The starting design is a nanobody (VHH) of 114 residues, set against a co-chaperone DjlA N-terminal domain-containing protein from unclassified Acidobacteriota. Every structure and binding outcome here is a computed prediction, not a measurement.

The target, possibly one domain of the full protein: MDEALLALLIGAMNANDHVSPEEGARAHNIIWSMRRFRRKSGETVERLIERMRQLIEEHGPERAVAAAARALPARLRKSAFAVAADLVLTDGRLEGSERRYLIALGHGLTLDSKIINGILEVMRVKNAI

The starting binder: DVQLQESGGGLVQAGGSLRLSCAASGSISSFYSVGWWRQAPGKEREFVARIYGGGNIRLADSVKGRFTISIDSAENTLALQMNRLKPEDTAVYYCFATSRRTYWGQGTQVTVSS

Numbering is sequential along each chain, not by an antibody scheme. The binder meets a mostly helical surface. Its CDR1 residue Y32 rests on target M13, V19, E23 and G24. CDR2 covers target H28 and W32, with R50 forming a salt bridge to target E46. CDR3 reaches target N14, R53 and E57, and the framework lies against target E46, R47 and E50.

## Round 1: S30N

Provided S30N is present, the binder's hold on the target is predicted to tighten. In CDR1, S30 only grazes target V19, S20 and P21, and N30 grazes V19 alone. Elsewhere, binder E44 and R45 lose their bonds to target R47, and Y32 leaves target G24. These contacts do not explain the gain. S30N enters the parent sequence, the best design so far.

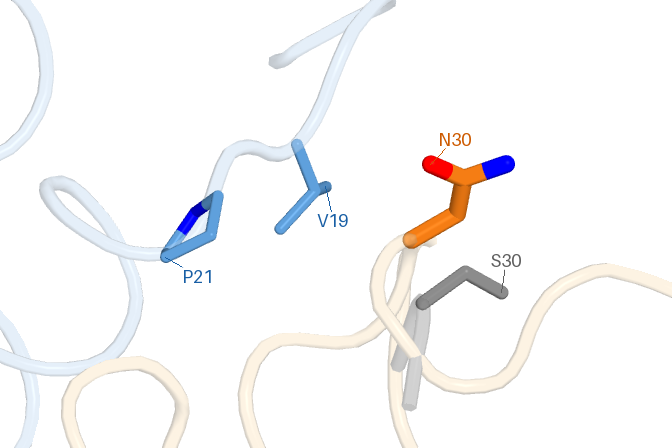
S30N near target V19 and P21, with the old side chain gray, the new one orange and target residues blue. These views use one predicted model apiece and draw its polar contacts as dashes; the description keeps to bonds found in a majority of the models.

## Round 2: Y52W, T98E and R100K

Relative to the parent sequence, Y52W, T98E and R100K together make the predicted interaction stronger. In CDR2, W52 gives up the tyrosine's contact and hydrogen bond with target W32 and lies against G24 and H28. In CDR3, T98 hardly reaches target R53, whereas E98 forms a salt bridge with it. K100 keeps the arginine's contact with target N14 and adds a hydrogen bond to the N16 backbone. The bonds to target R47 also return.

A broader ring and a new charge pair could both help, but this round cannot divide the credit. All three mutations are carried forward.

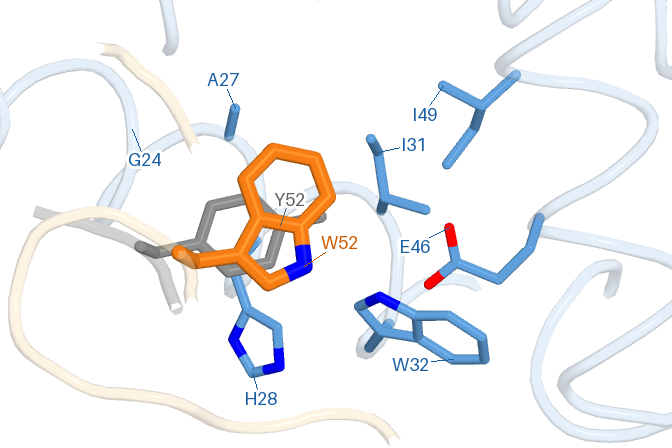
Y52W among target G24, H28, W32, E46 and I49.

## Round 3: R50K

The R50K form of the binder is predicted to grip the target far less tightly. Like the arginine, K50 forms a salt bridge with target E46, and it adds a hydrogen bond to H28. However, binder W52 shifts from target G24 to A25, and the framework bonds to target R47 disappear. With the charge preserved, the cost may lie in how the surrounding residues settle in this background. R50 stays.

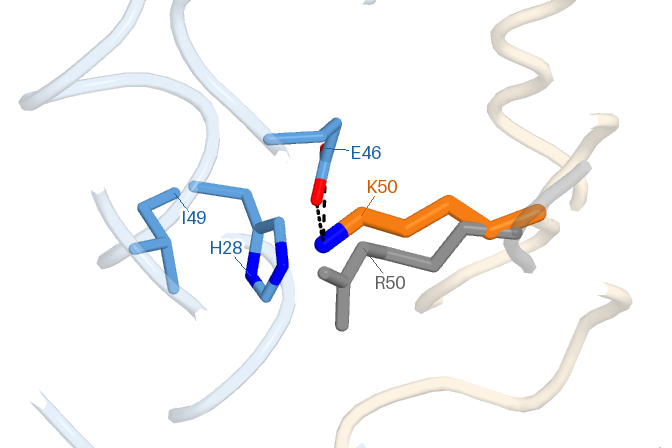
R50K beside target H28, E46 and I49.

## Round 4: F31W, S99G and R101E

The predicted effect of F31W, S99G and R101E on binding is strongly negative. No reliable pose emerges, so only the old contacts are known. Binder F31 skims target V19, S20 and P21, S99 rests on V19, and R101 lies against E57. The backbones of S99 and R101 both bond to target R53. A glutamate beside E57 could be repelled and a glycine could loosen CDR3, but neither is tested alone. The set is dropped.

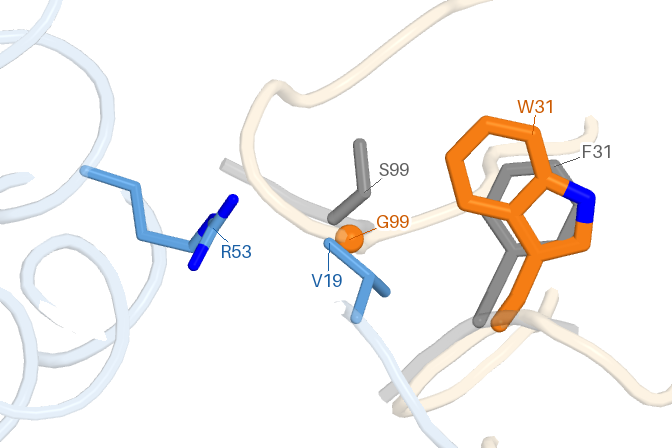
S99G and F31W laid onto the earlier design's pose, near target V19 and R53.

## Round 5: S99T

The S99T variant is predicted to bind about as well as the parent sequence. Both side chains touch target V19, and the backbone hydrogen bond to target R53 persists. The extra methyl group appears to fit without adding anything, and S99 stays.

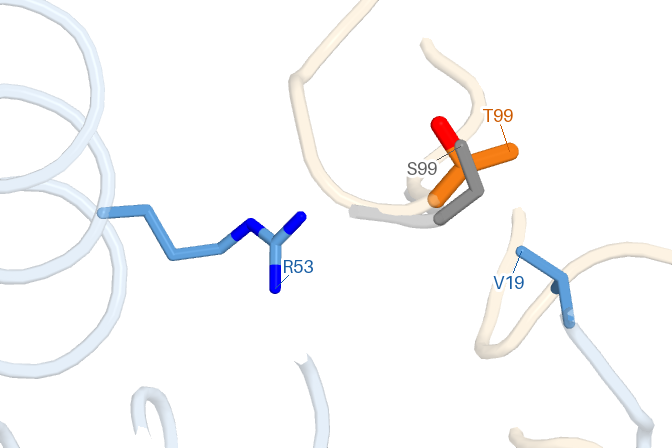
S99T with target V19 and R53.

## Round 6: S33G, R50K and S99T

With S33G, R50K and S99T present, the binder's hold is expected to loosen. CDR1 position 33 has no lasting target contact as either residue, and K50 keeps the salt bridge to target E46. T99 loses the backbone bond to target R53 and only brushes V19. Binder W52 leaves target G24, and G53 loses its backbone bond to target A25, despite new framework contacts. Round 3 makes R50K a suspect, though it is not isolated here. None is kept.

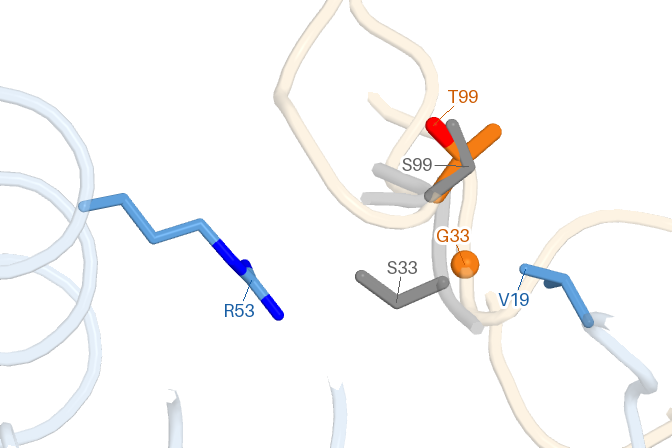
S99T and S33G, shown with target V19 and R53.

## Round 7: R58N

Compared with the parent sequence, R58N makes the modelled interaction weaker. In CDR2, N58 still lies against target W32 and adds a hydrogen bond to target E46. Meanwhile, binder W37 leaves that glutamate, and the bonds to target R47 are lost. The new bond may not repay these rearrangements. R58 stays.

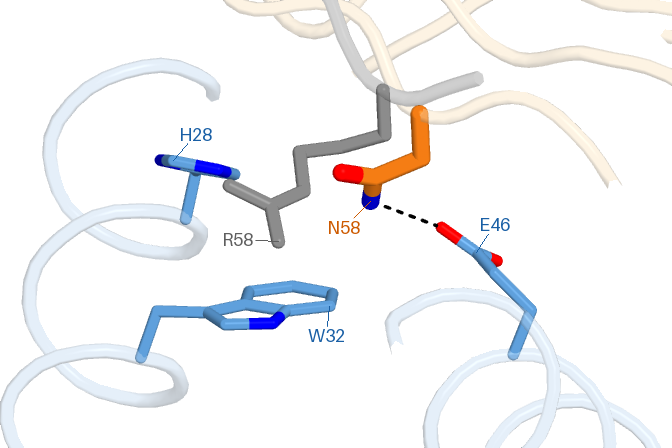
R58N near target H28, W32 and E46.

## Round 8: W52Y

The W52Y form is predicted to grip much less tightly. Tyrosine regains its hydrogen bond to target W32, but sits on A25 and H28 instead of G24 and H28. Binder Y32 loses its bond to the target M13 backbone, and G53 loses its bond to target A25. This reversal isolates one mutation from round 2, and suggests that the larger indole seats CDR1 and CDR2 better. W52 is retained.

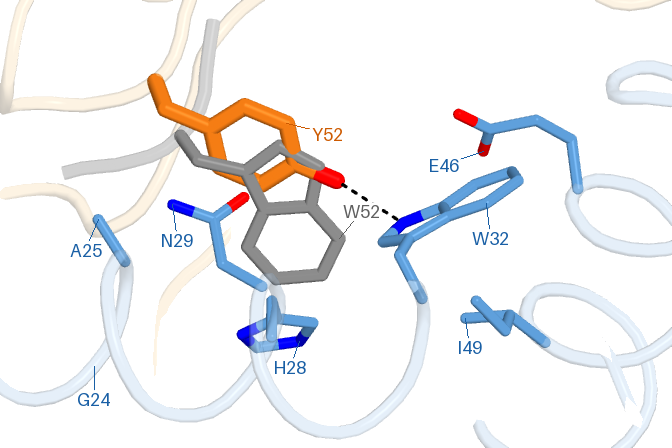
W52Y among target G24, A25, H28 and W32.

## Round 9: N56S

The computed effect of N56S on binding is neutral. Serine keeps this CDR2 position against target H28 but loses the asparagine's hydrogen bond to it, so that bond seems to contribute little. N56 stays.

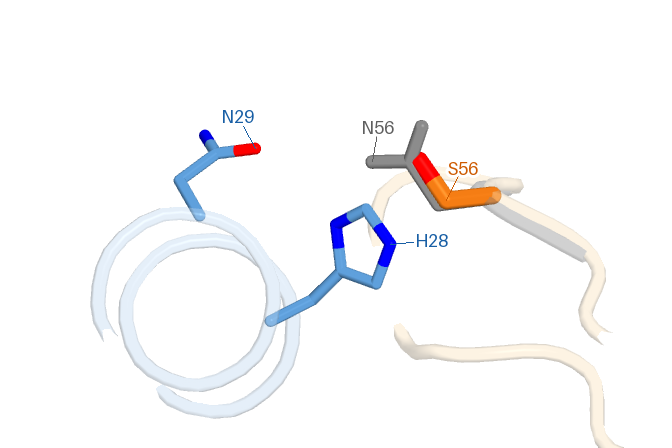
N56S beside target H28 and N29.

## Round 10: S33G and R58N

The variant with S33G and R58N is a stronger predicted binder than the parent sequence. G33 still makes no steady target contact. Where R58 lay on target W32, N58 meets G42 and E46 and hydrogen-bonds to the latter. Binder F47 gains contact with target E43, and Y32 moves from target G24 to A27.

This variant differs from round 7 only by S33G, so glycine helps in the presence of N58, perhaps by giving the loops room or flexibility to settle. Both mutations join the parent sequence.

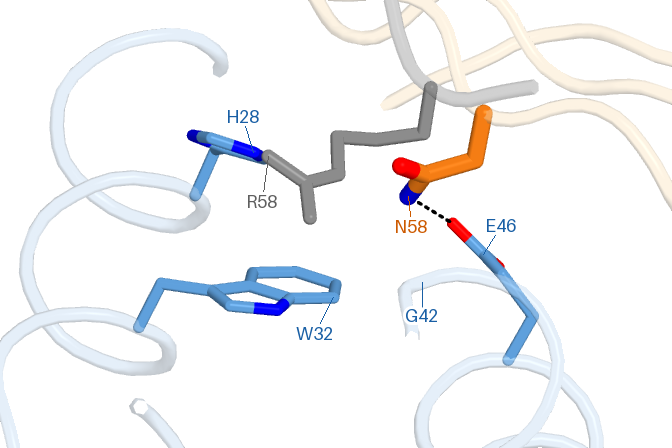
R58N with target H28, W32, G42 and E46.

## Round 11: F31Y

With F31Y present, the binder's hold is predicted to stay about the same. F31 only brushes target V19, and Y31 brushes V19 and G24. The added hydroxyl finds no bonding partner on the target at this edge of the interface. F31 stays.

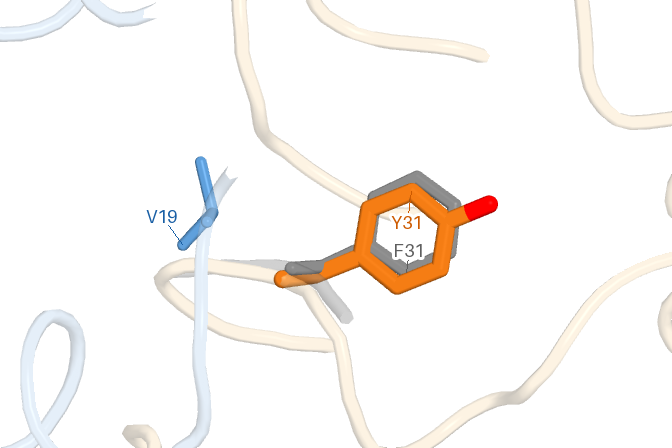
F31Y near target V19.

## Round 12: R50K

Relative to the parent sequence, R50K makes the predicted interaction stronger. Both arginine and lysine lie against target E46 and form a salt bridge with it. Binder Y32 and W52 now gain contact with target G24, although Y32 loses its bond to target N16 and G54 its bond to target P21.

The same mutation cost W52 its G24 contact in round 3. The parent sequence has since acquired G33 and N58, which may let the smaller lysine fit differently. R50K is carried forward.

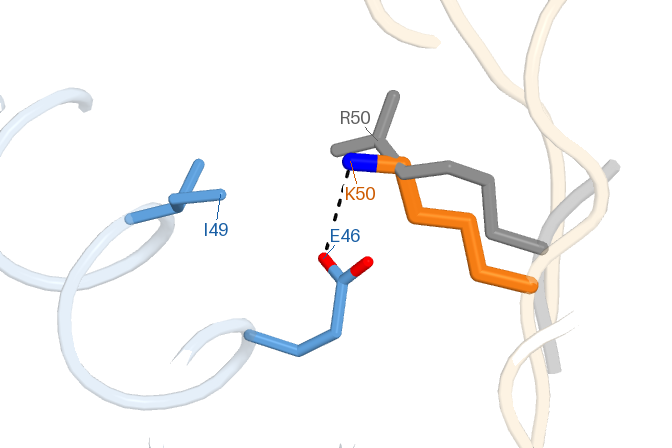
R50K beside target E46 and I49.

## Round 13: Y32R and W52Y

The form carrying Y32R and W52Y is expected to grip less tightly. R32 keeps the hydrogen bond to the target M13 backbone, and adds a hydrogen bond to N14 and a salt bridge to E23. Y52 keeps most of the tryptophan's contacts but not target I49, and binder N58 no longer rests on target G42 and E46. Round 8 points toward W52Y as a cause, leaving the effect of R32 unresolved. Neither is kept.

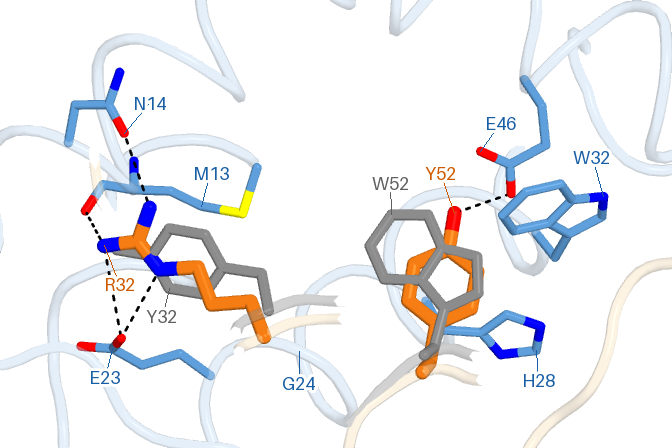
Y32R and W52Y with target M13, N14, E23, G24, H28, W32 and E46.

## Round 14: Y32D and S99I

The modelled effect of Y32D and S99I on binding is strongly negative, and the complex cannot be placed with confidence. Aspartate removes the ring covering target M13, V19 and G24 and would put a negative charge near E23. Isoleucine adds bulk where the binder backbone bonds to target R53. Either could be responsible, and both are dropped.

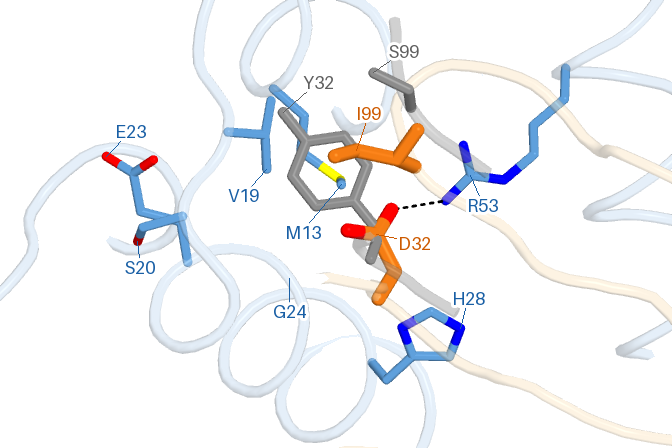
Y32D and S99I near target M13, V19, E23, G24 and R53.

## Round 15: Y32W and K50G

The variant with Y32W and K50G is a far weaker predicted binder than the parent sequence. It too lacks a trustworthy pose. Tryptophan may not fit where tyrosine bonds to target M13, and glycine cannot form the salt bridge to target E46. The two effects cannot be separated, and neither mutation is kept.

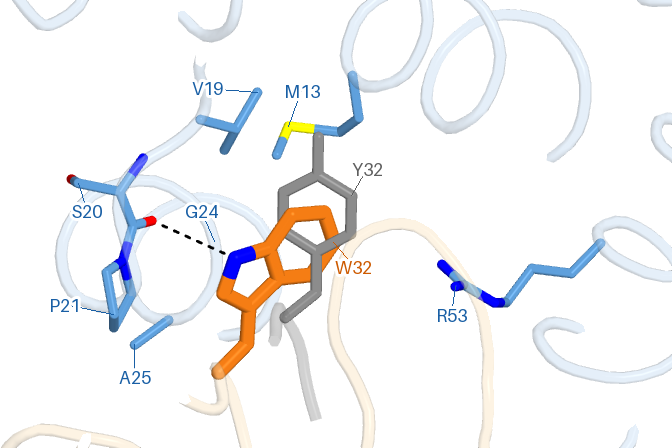
Y32W near target M13, V19 and G24.

## Round 16: S29D

With S29D present, the predicted hold is essentially unchanged. Serine and aspartate alike only graze target P21 from CDR1, and a new contact between binder W52 and target A27 brings no clear benefit. S29 stays.

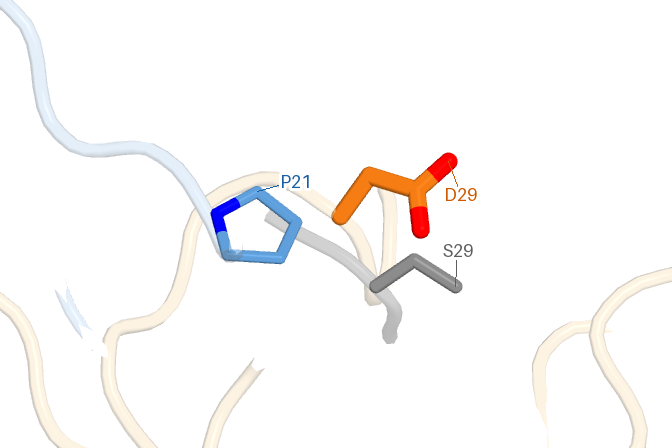
S29D near target P21.

## What this target wants

The best design comes from round 12 and carries S30N, S33G, R50K, Y52W, R58N, T98E and R100K. It is predicted to bind far better than the start, with a confidently modelled interface.

Its sequence: DVQLQESGGGLVQAGGSLRLSCAASGSISNFYGVGWWRQAPGKEREFVAKIWGGGNINLADSVKGRFTISIDSAENTLALQMNRLKPEDTAVYYCFAESKRTYWGQGTQVTVSS

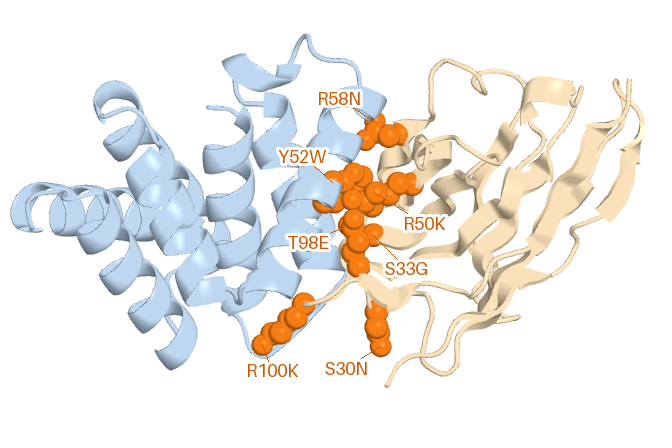
The final complex, with the target pale blue, the binder pale orange and side chains that differ from the start as orange spheres.

The predictions favor tryptophan at binder position 52, spanning target G24, H28, W32, E46 and I49. They also favor keeping Y32 over target M13, V19, E23 and G24, although its replacements were only tried alongside other mutations. Target E46 is best met by a positive side chain at binder position 50 and a hydrogen bond from N58. The combination of G33, K50 and N58 is best kept together, since K50 and N58 each weaken predicted binding when introduced alone.

In CDR3, the favored design pairs E98 with target R53 and places K100 by target N14, N16 and D17, though neither mutation is isolated. A small polar residue at 99 accompanies the backbone bond to target R53, while R101 and T102 meet target E57. N30 is favored for reasons the contacts leave unclear, and positions 29, 31 and 56 tolerate the modest changes tried.

The predictions argue against tyrosine at 52 and, less specifically, against the combinations that put acid at 32 or 101, glycine at 50 or 99, or added bulk at 31, 32 or 99. Extra hydrogen bonds and salt bridges are a poor guide here, as several weaker predicted binders gain them.